Mutations in a minibinder against a DUF2624 family protein

The target is a DUF2624 family protein from an unclassified Allobacillus.

Target sequence: MNVNYFHQYRVVRMCQHCWSYICIKGTDYRKVDYMIKQLVRMKLAQTSPKEIVQYSQRYNIPLSMSQSEQLLDFIHTKKIDPFSEKDRSLTFSYIEKNIGRQEAINAKKLLEKLAKEYNLEHLL

Starting binder: MSILALVLAQMDPEQLIEDLKEVVRIFEEEGPDEAKEKIREVIDKHLNPTEKAAEAMQDRNLKSLSLSDEELEEFKKSDGEFMDEIRSLQ

Structure prediction before any mutation:
Amino acid sequence: MNVNYFHQYRVVRMCQHCWSYICIKGTDYRKVDYMIKQLVRMKLAQTSPKEIVQYSQRYNIPLSMSQSEQLLDFIHTKKIDPFSEKDRSLTFSYIEKNIGRQEAINAKKLLEKLAKEYNLEHLL
Amino acid sequence: MSILALVLAQMDPEQLIEDLKEVVRIFEEEGPDEAKEKIREVIDKHLNPTEKAAEAMQDRNLKSLSLSDEELEEFKKSDGEFMDEIRSLQ
Repeated sequence: MNVNYFHQYRVVRMCQHCWSYICIKGTDYRKVDYMIKQLVRMKLAQTSPKEIVQYSQRYNIPLSMSQSEQLLDFIHTKKIDPFSEKDRSLTFSYIEKNIGRQEAINAKKLLEKLAKEYNLEHLL
Repeated sequence: MSILALVLAQMDPEQLIEDLKEVVRIFEEEGPDEAKEKIREVIDKHLNPTEKAAEAMQDRNLKSLSLSDEELEEFKKSDGEFMDEIRSLQ
């Protein structure tokens, strides 16, 4: 019971965030593009270092737990917006300097592959 | 841009896009109250958001929208009213 109430509260809070942006910007706003960005930003905000390790290994960008913690700390401290080219460049430089150049290149290639595969290149 | 790629890899982008297109259709055809129900289902299905994560998303999104001072105050008012409604459900 209590877990279900906390879950519903969090879901309703997310609905408010999506609604608030739609209501504020009116009809000039692409609703699907907006909502995709919102959910991706939320997933970034809630992603744990363990999840980063799991997925990085799957996609040939092996990160240690320590590296994943540092990367997420960078993301949150700098308030990185994944849909900002400037912020993506900052993140690439961080990975190159603190993790490795090949890992940074592989992550960039993965993003390009996934964005093309799912027709999301226009969000970048 | 490793972090966006890893976030996308964690999500089911095809299903997410399909669900969000359904939200838009419901909003346009049935209205915002019905779309609110669908948004809830989509968020629950694809995410388990925490309150801290929701607040961080709000800050990033407001920043990306380049809102005027008046628009920011309208948003804060609407958010406060919405939170009061949620608290009344307890």

All structures and binding effects described here are computed predictions, and none is an experimental finding.

The first mutant is Asp44Asn+Met57Ser. Binder Asp44, in helix 3, has no lasting partner, while Met57, in helix 4, rests against target Gln38 and Met42. The variant is predicted to bind about as well as the starting design, which is retained. The binder shifts, Asn44 grazes target Val11, and Ser57 loses the methionine's contacts, suggesting that they are dispensable.

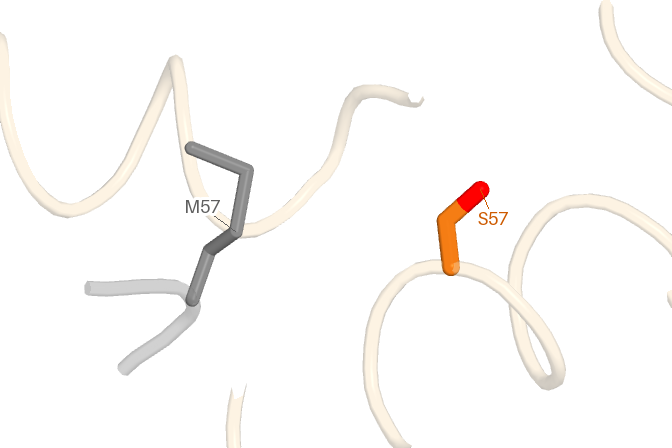
Met57Ser, with the old side chain gray and the new one orange; target residues, blue in other close-ups, are too distant to appear. Each close-up shows one of several predicted models, with close polar atoms joined by dashes; the text goes by what most predictions agree on, which may be fewer bonds.

Met57Gln gives the same methionine a polar replacement of similar length. In silico, it should not alter affinity, and it is set aside. In a shifted pose, Gln57 hydrogen-bonds to target Tyr118, perhaps offsetting the lost packing.

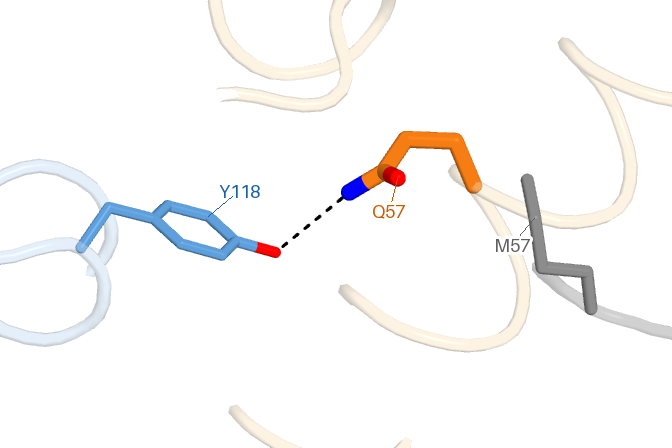
Met57Gln with target Tyr118.

Pro49Lys changes a binder loop residue that touches target Met42. The predicted grip is no tighter or looser than before, so proline stays. Lys49 lies against target Gln8 instead, and the loop appears not to need proline's rigidity.

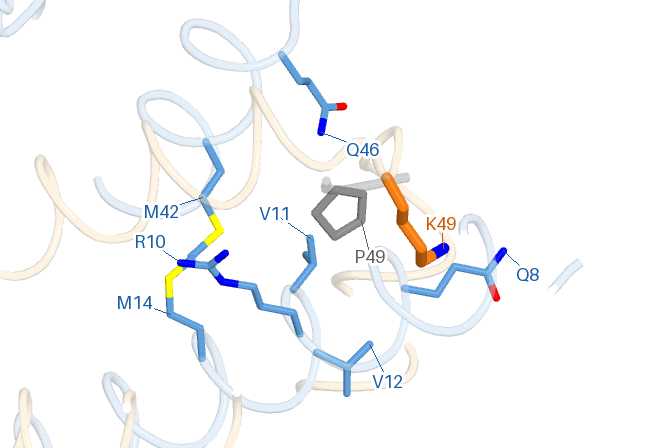
Pro49Lys with target residues including Gln8, Met42 and Gln46.

Leu47Asp replaces a helix 3 leucine nestled against target Leu39, Met42 and Lys43. With this mutation, the complex is expected to form far less readily, and leucine is retained. No reliable pose emerges. Aspartate probably pays heavily for shedding water against a largely nonpolar patch, despite the nearby lysine.

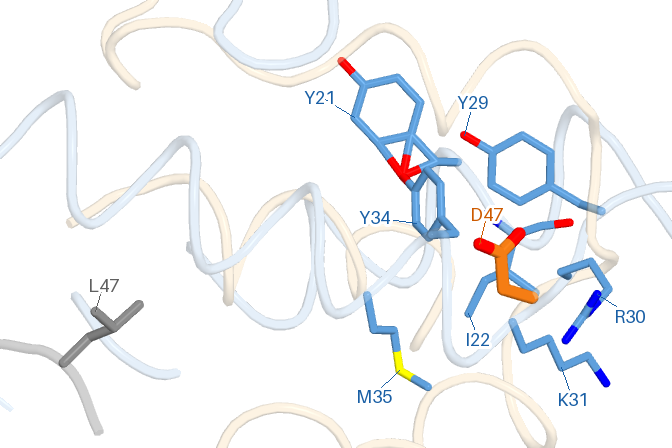
Leu47Asp overlaid on the earlier pose, with target residues including Tyr21, Lys31 and Tyr34.

Leu65Ala+Ile86Val shortens two binder side chains: Leu65 in helix 4 touches target Tyr21 and Lys25, and Ile86 in helix 5 touches target Tyr9. The variant is predicted to bind about as well as the best design so far and is not kept. The binder repositions, with the Ala65 backbone hydrogen-bonding to target Lys113 and Val86 brushing target Arg41, Met42 and Ala45. The original contacts seem replaceable.

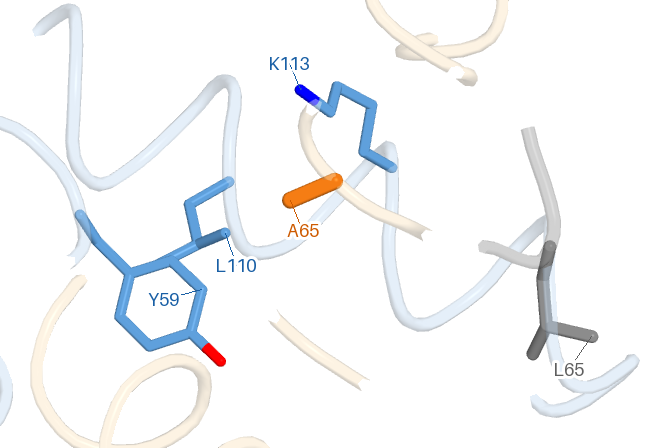
Leu65Ala with target Tyr59, Leu110 and Lys113.

Met1Asp alters the binder's N-terminal residue, which lies against target Arg88 and Leu111. In silico, affinity should be unchanged, and methionine stays. Asp1 forms a salt bridge with target Arg88 and touches Lys108 and Leu111, so charge pairing may compensate for the smaller nonpolar surface.

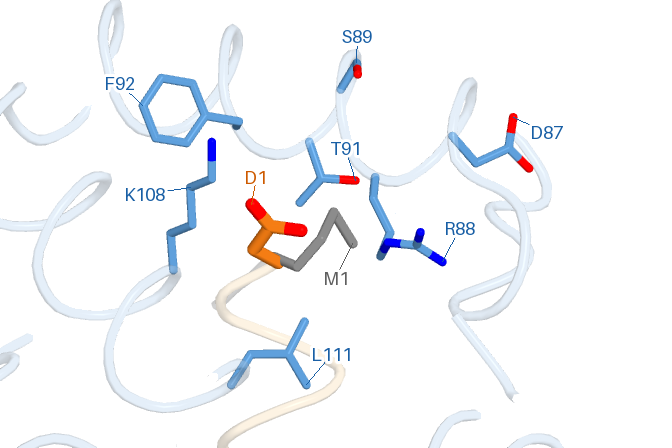
Met1Asp with target residues including Arg88, Lys108 and Leu111.

Leu6Tyr changes a helix 1 residue seated among target Ile52, Tyr55 and Ser56. The modelled grip is looser than before, and the mutation is dropped. The binder cannot be placed with confidence; a plausible cause is that the site has too little room for a rigid, hydroxyl-bearing ring.

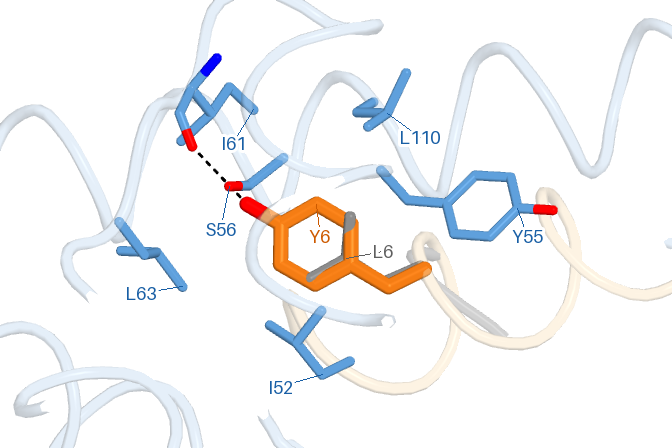
Leu6Tyr with target residues including Ile52, Tyr55 and Ser56.

Leu20Ala trims a helix 2 side chain that contacts target Met35, Ile36 and Leu39. The complex is expected to form more readily, and this becomes the best design so far. Ala20 keeps only the Met35 contact, but binder Lys21 now reaches target Val32, and binder Val42 reaches target Leu39. The smaller residue may let its neighbors settle closer.

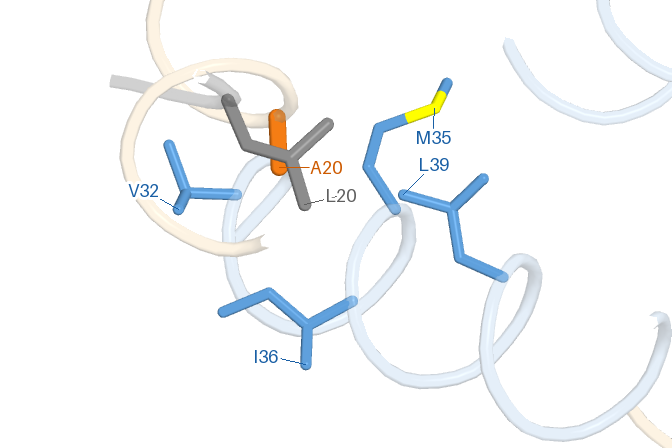
Leu20Ala with target Val32, Met35, Ile36 and Leu39.

Leu8Lys+Leu16Val is made on this new background. Leu8 in helix 1 grazes target Val40, Leu111, Leu114 and Leu120, while Leu16 in helix 2 rests on target Leu39. The variant is predicted to bind far less avidly and is discarded. It has no dependable pose. A charge in nonpolar surroundings, the shorter reach of valine, or both could be responsible.

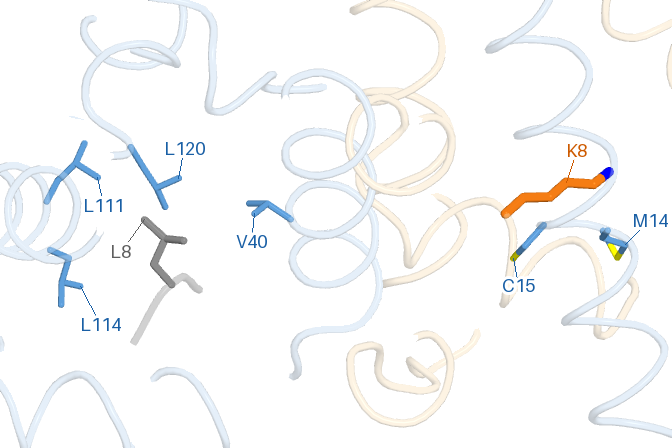
Leu8Lys overlaid on the earlier pose, with target residues including Val40, Leu111 and Leu114.

Asp59Gln neutralizes a helix 4 residue with no persistent target contact. In silico, it should not alter affinity, and it is not adopted. Gln59 also finds no partner, which probably explains the indifference.

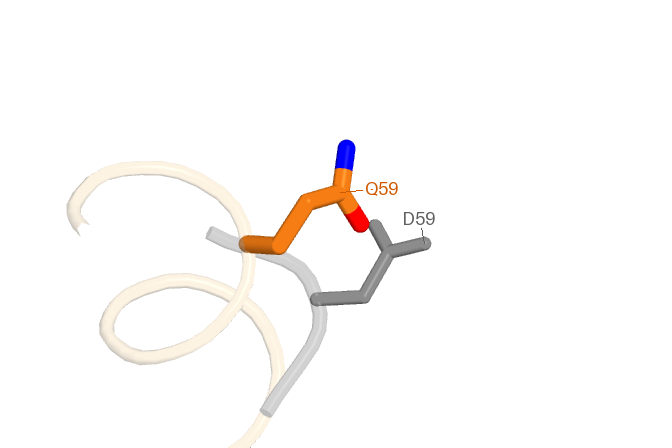
Asp59Gln, with no target residue near enough to draw.

In Lys36Tyr+Ile86Asp, the helix 3 lysine being replaced sits near the like charge of target Arg13 and touches target Gln16, with a backbone hydrogen bond. Binder Ile86 by now lies against target Arg10 and Arg13. The computed grip is looser than before, so neither mutation is kept. The pose moves, and neither new residue holds a contact: Asp86 forms no salt bridge with the arginines. Losses at either position could account for the result.

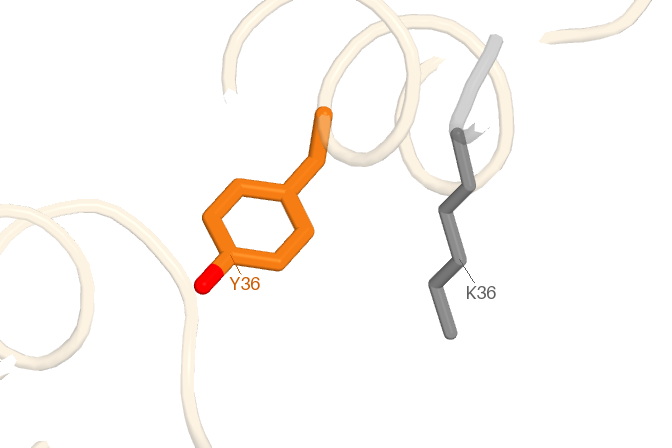
Lys36Tyr, with no target residue near enough to draw.

Val7Ser changes a helix 1 residue pressed against target Lys43 and Leu44. The complex is predicted to form less readily, and valine stays. In the shifted pose, Ser7 only skims target Val40, Lys43, Leu44 and Thr47, probably offering too little nonpolar surface.

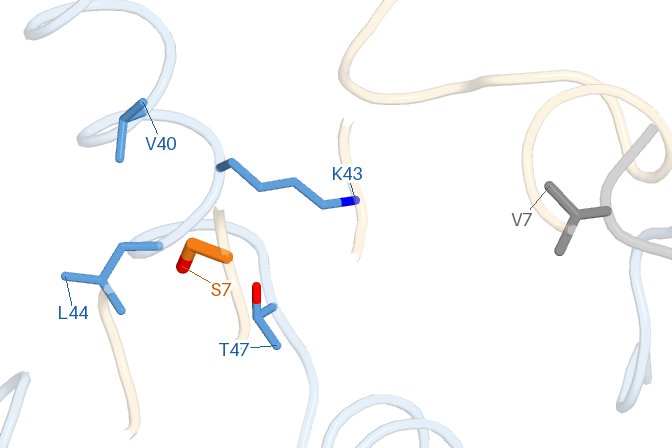
Val7Ser with target Val40, Lys43, Leu44 and Thr47.

Leu16Phe+Glu55Ala enlarges the binder leucine resting on target Leu39 and removes a helix 4 glutamate that brushes target Met14. The variant is expected to bind far less avidly than the best design so far and is dropped. No trustworthy pose results. Both mutants that alter Leu16 fare badly, hinting that leucine's shape matters, although each carries a second mutation.

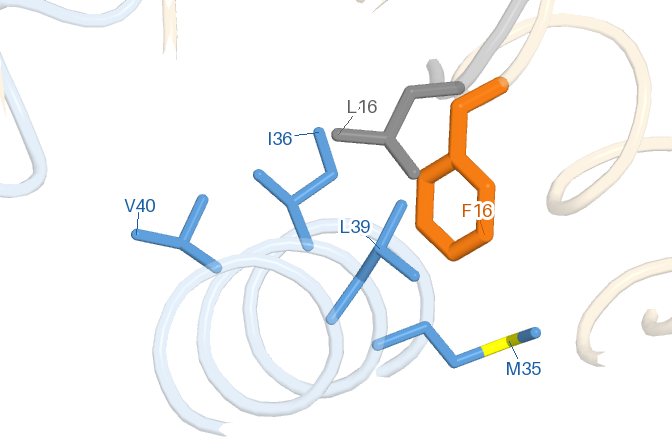
Leu16Phe with target Met35, Ile36, Leu39 and Val40.

Val7His revisits the binder valine beside target Lys43 and Leu44. In silico, it should lower affinity, so valine again stays. His7 keeps both contacts and hydrogen-bonds to target Thr47, but the binder shifts, and its Glu71 and Phe75 leave target Tyr21. Together with the serine result, this suggests a preference for a compact nonpolar side chain.

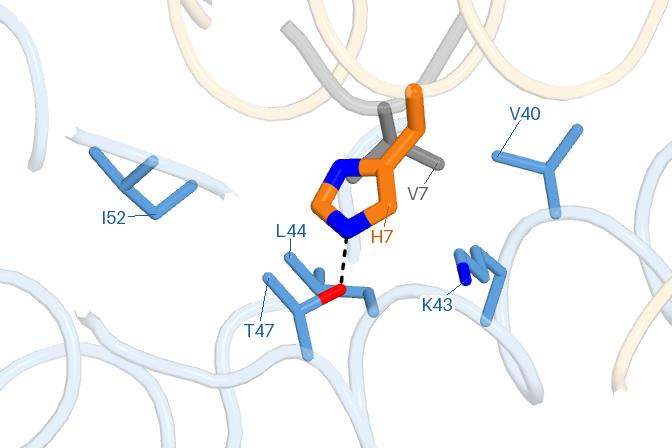
Val7His with target residues including Lys43, Leu44 and Thr47.

Glu85Lys reverses a helix 5 charge that has no stable target partner. The predicted grip is no tighter or looser than before, and glutamate is retained. Lys85 is equally unengaged, and the contacts gained and lost as the pose moves may cancel out.

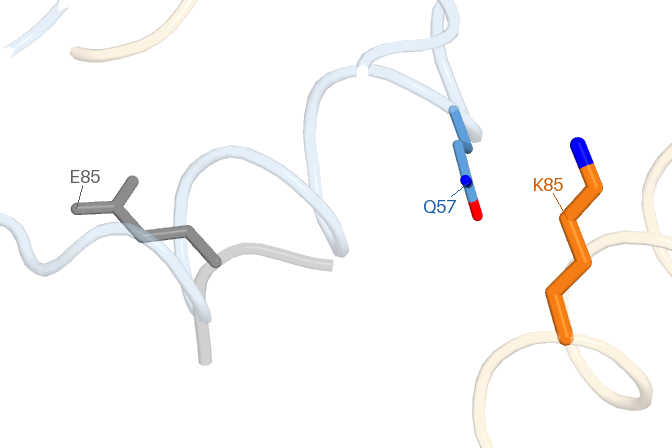
Glu85Lys with target Gln57.

Glu28Lys reverses a helix 2 charge in glancing contact with target Lys31. The complex is expected to form more readily, and the mutation joins Leu20Ala in the best design so far. Lys28 has no steady partner, so its contacts do not explain the gain, though attraction to nearby target Asp28 may help. Elsewhere, binder Ile39 and Ile43 pick up target Cys15 and Val12, respectively.

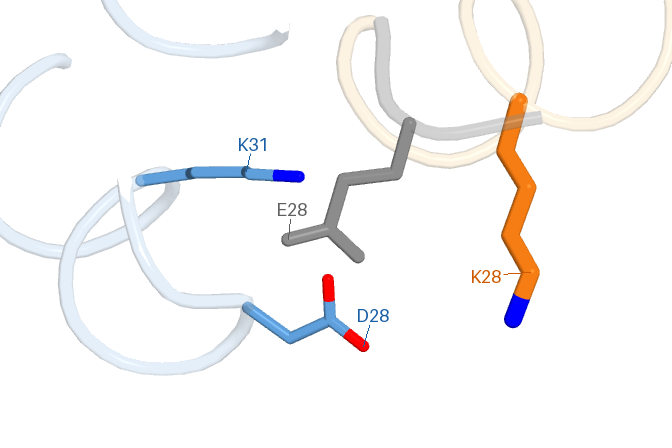
Glu28Lys with target Asp28 and Lys31.

Pro13Val+Asn61Leu changes a helix 2 proline that touches target Tyr118, and a helix 4 asparagine that touches target Met14 and hydrogen-bonds to target Gln38. The variant is predicted to bind far more avidly than the best design so far, and both mutations are carried forward. Val13 still meets Tyr118, while Leu61 lies across target Met35, Gln38 and Met42. In the shifted pose, binder Leu65 also reaches Met35, and binder Lys28 forms a salt bridge with target Asp28. Covering the two methionines plausibly outweighs the lost hydrogen bond, but neither mutation is tested alone.

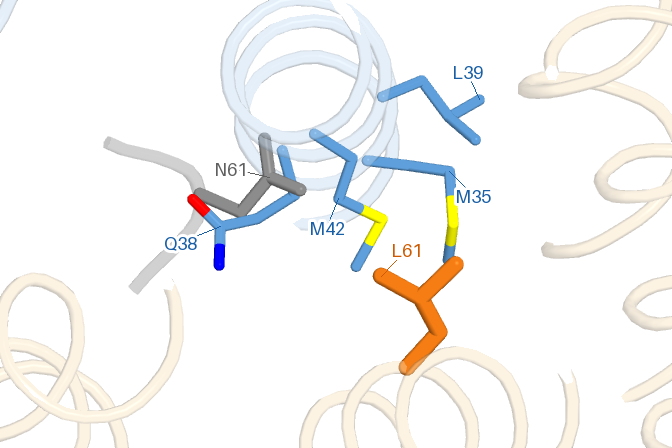
Asn61Leu with target Met35, Gln38, Leu39 and Met42.

In Met1Leu+Arg25Phe, the original N-terminal methionine contacts target Arg88, Lys108 and Leu111 and shares a backbone hydrogen bond with Arg88, whereas binder Arg25 in helix 2 has no regular partner. In silico, the pair should not alter affinity, and it is left out. Leu1 keeps the packing and adds target Phe92 but lacks the hydrogen bond. Phe25 meets target Trp19, while binder Asp69 loses its packing against target Arg30. These exchanges may balance.

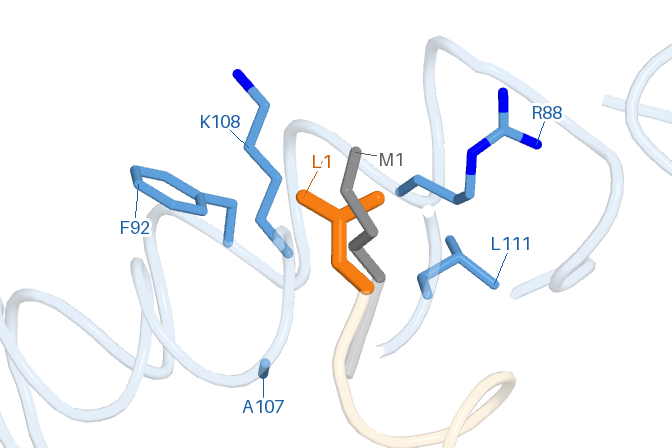
Met1Leu with target residues including Arg88, Phe92 and Leu111.

The best design overall carries Pro13Val+Leu20Ala+Glu28Lys+Asn61Leu and is predicted to bind far better than the starting binder, with a confidently modelled interface.

Final binder: MSILALVLAQMDVEQLIEDAKEVVRIFKEEGPDEAKEKIREVIDKHLNPTEKAAEAMQDRLLKSLSLSDEELEEFKKSDGEFMDEIRSLQ

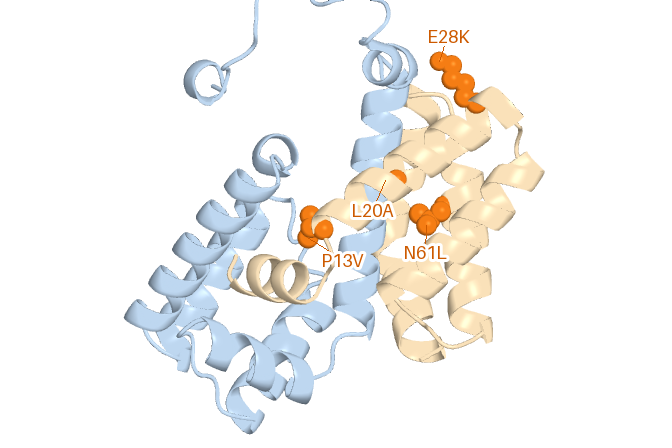
The final complex, with the target pale blue, the binder pale orange and the mutated side chains as orange spheres.

The predictions favor a binder that covers the target's helical surface from Met35 to Leu44 with well-fitted nonpolar side chains. On the binder, that means a compact valine at position 7, leucine at 47 and probably 16, and a small alanine at 20, with Leu6 extending the interface to target Ile52 and Tyr55. Val13 and Leu61 are favored as a pair, and lysine is preferred to glutamate at 28. Binder positions 1, 49, 57, 59 and 85 tolerate the replacements tried, without gain. The predictions disfavor aspartate at 47, tyrosine at 6 and polar residues at 7, even one that adds a hydrogen bond. Less certainly, because the evidence comes from double mutants, they discourage a charge at 8, reshaping Leu16, and combining Tyr36 with Asp86.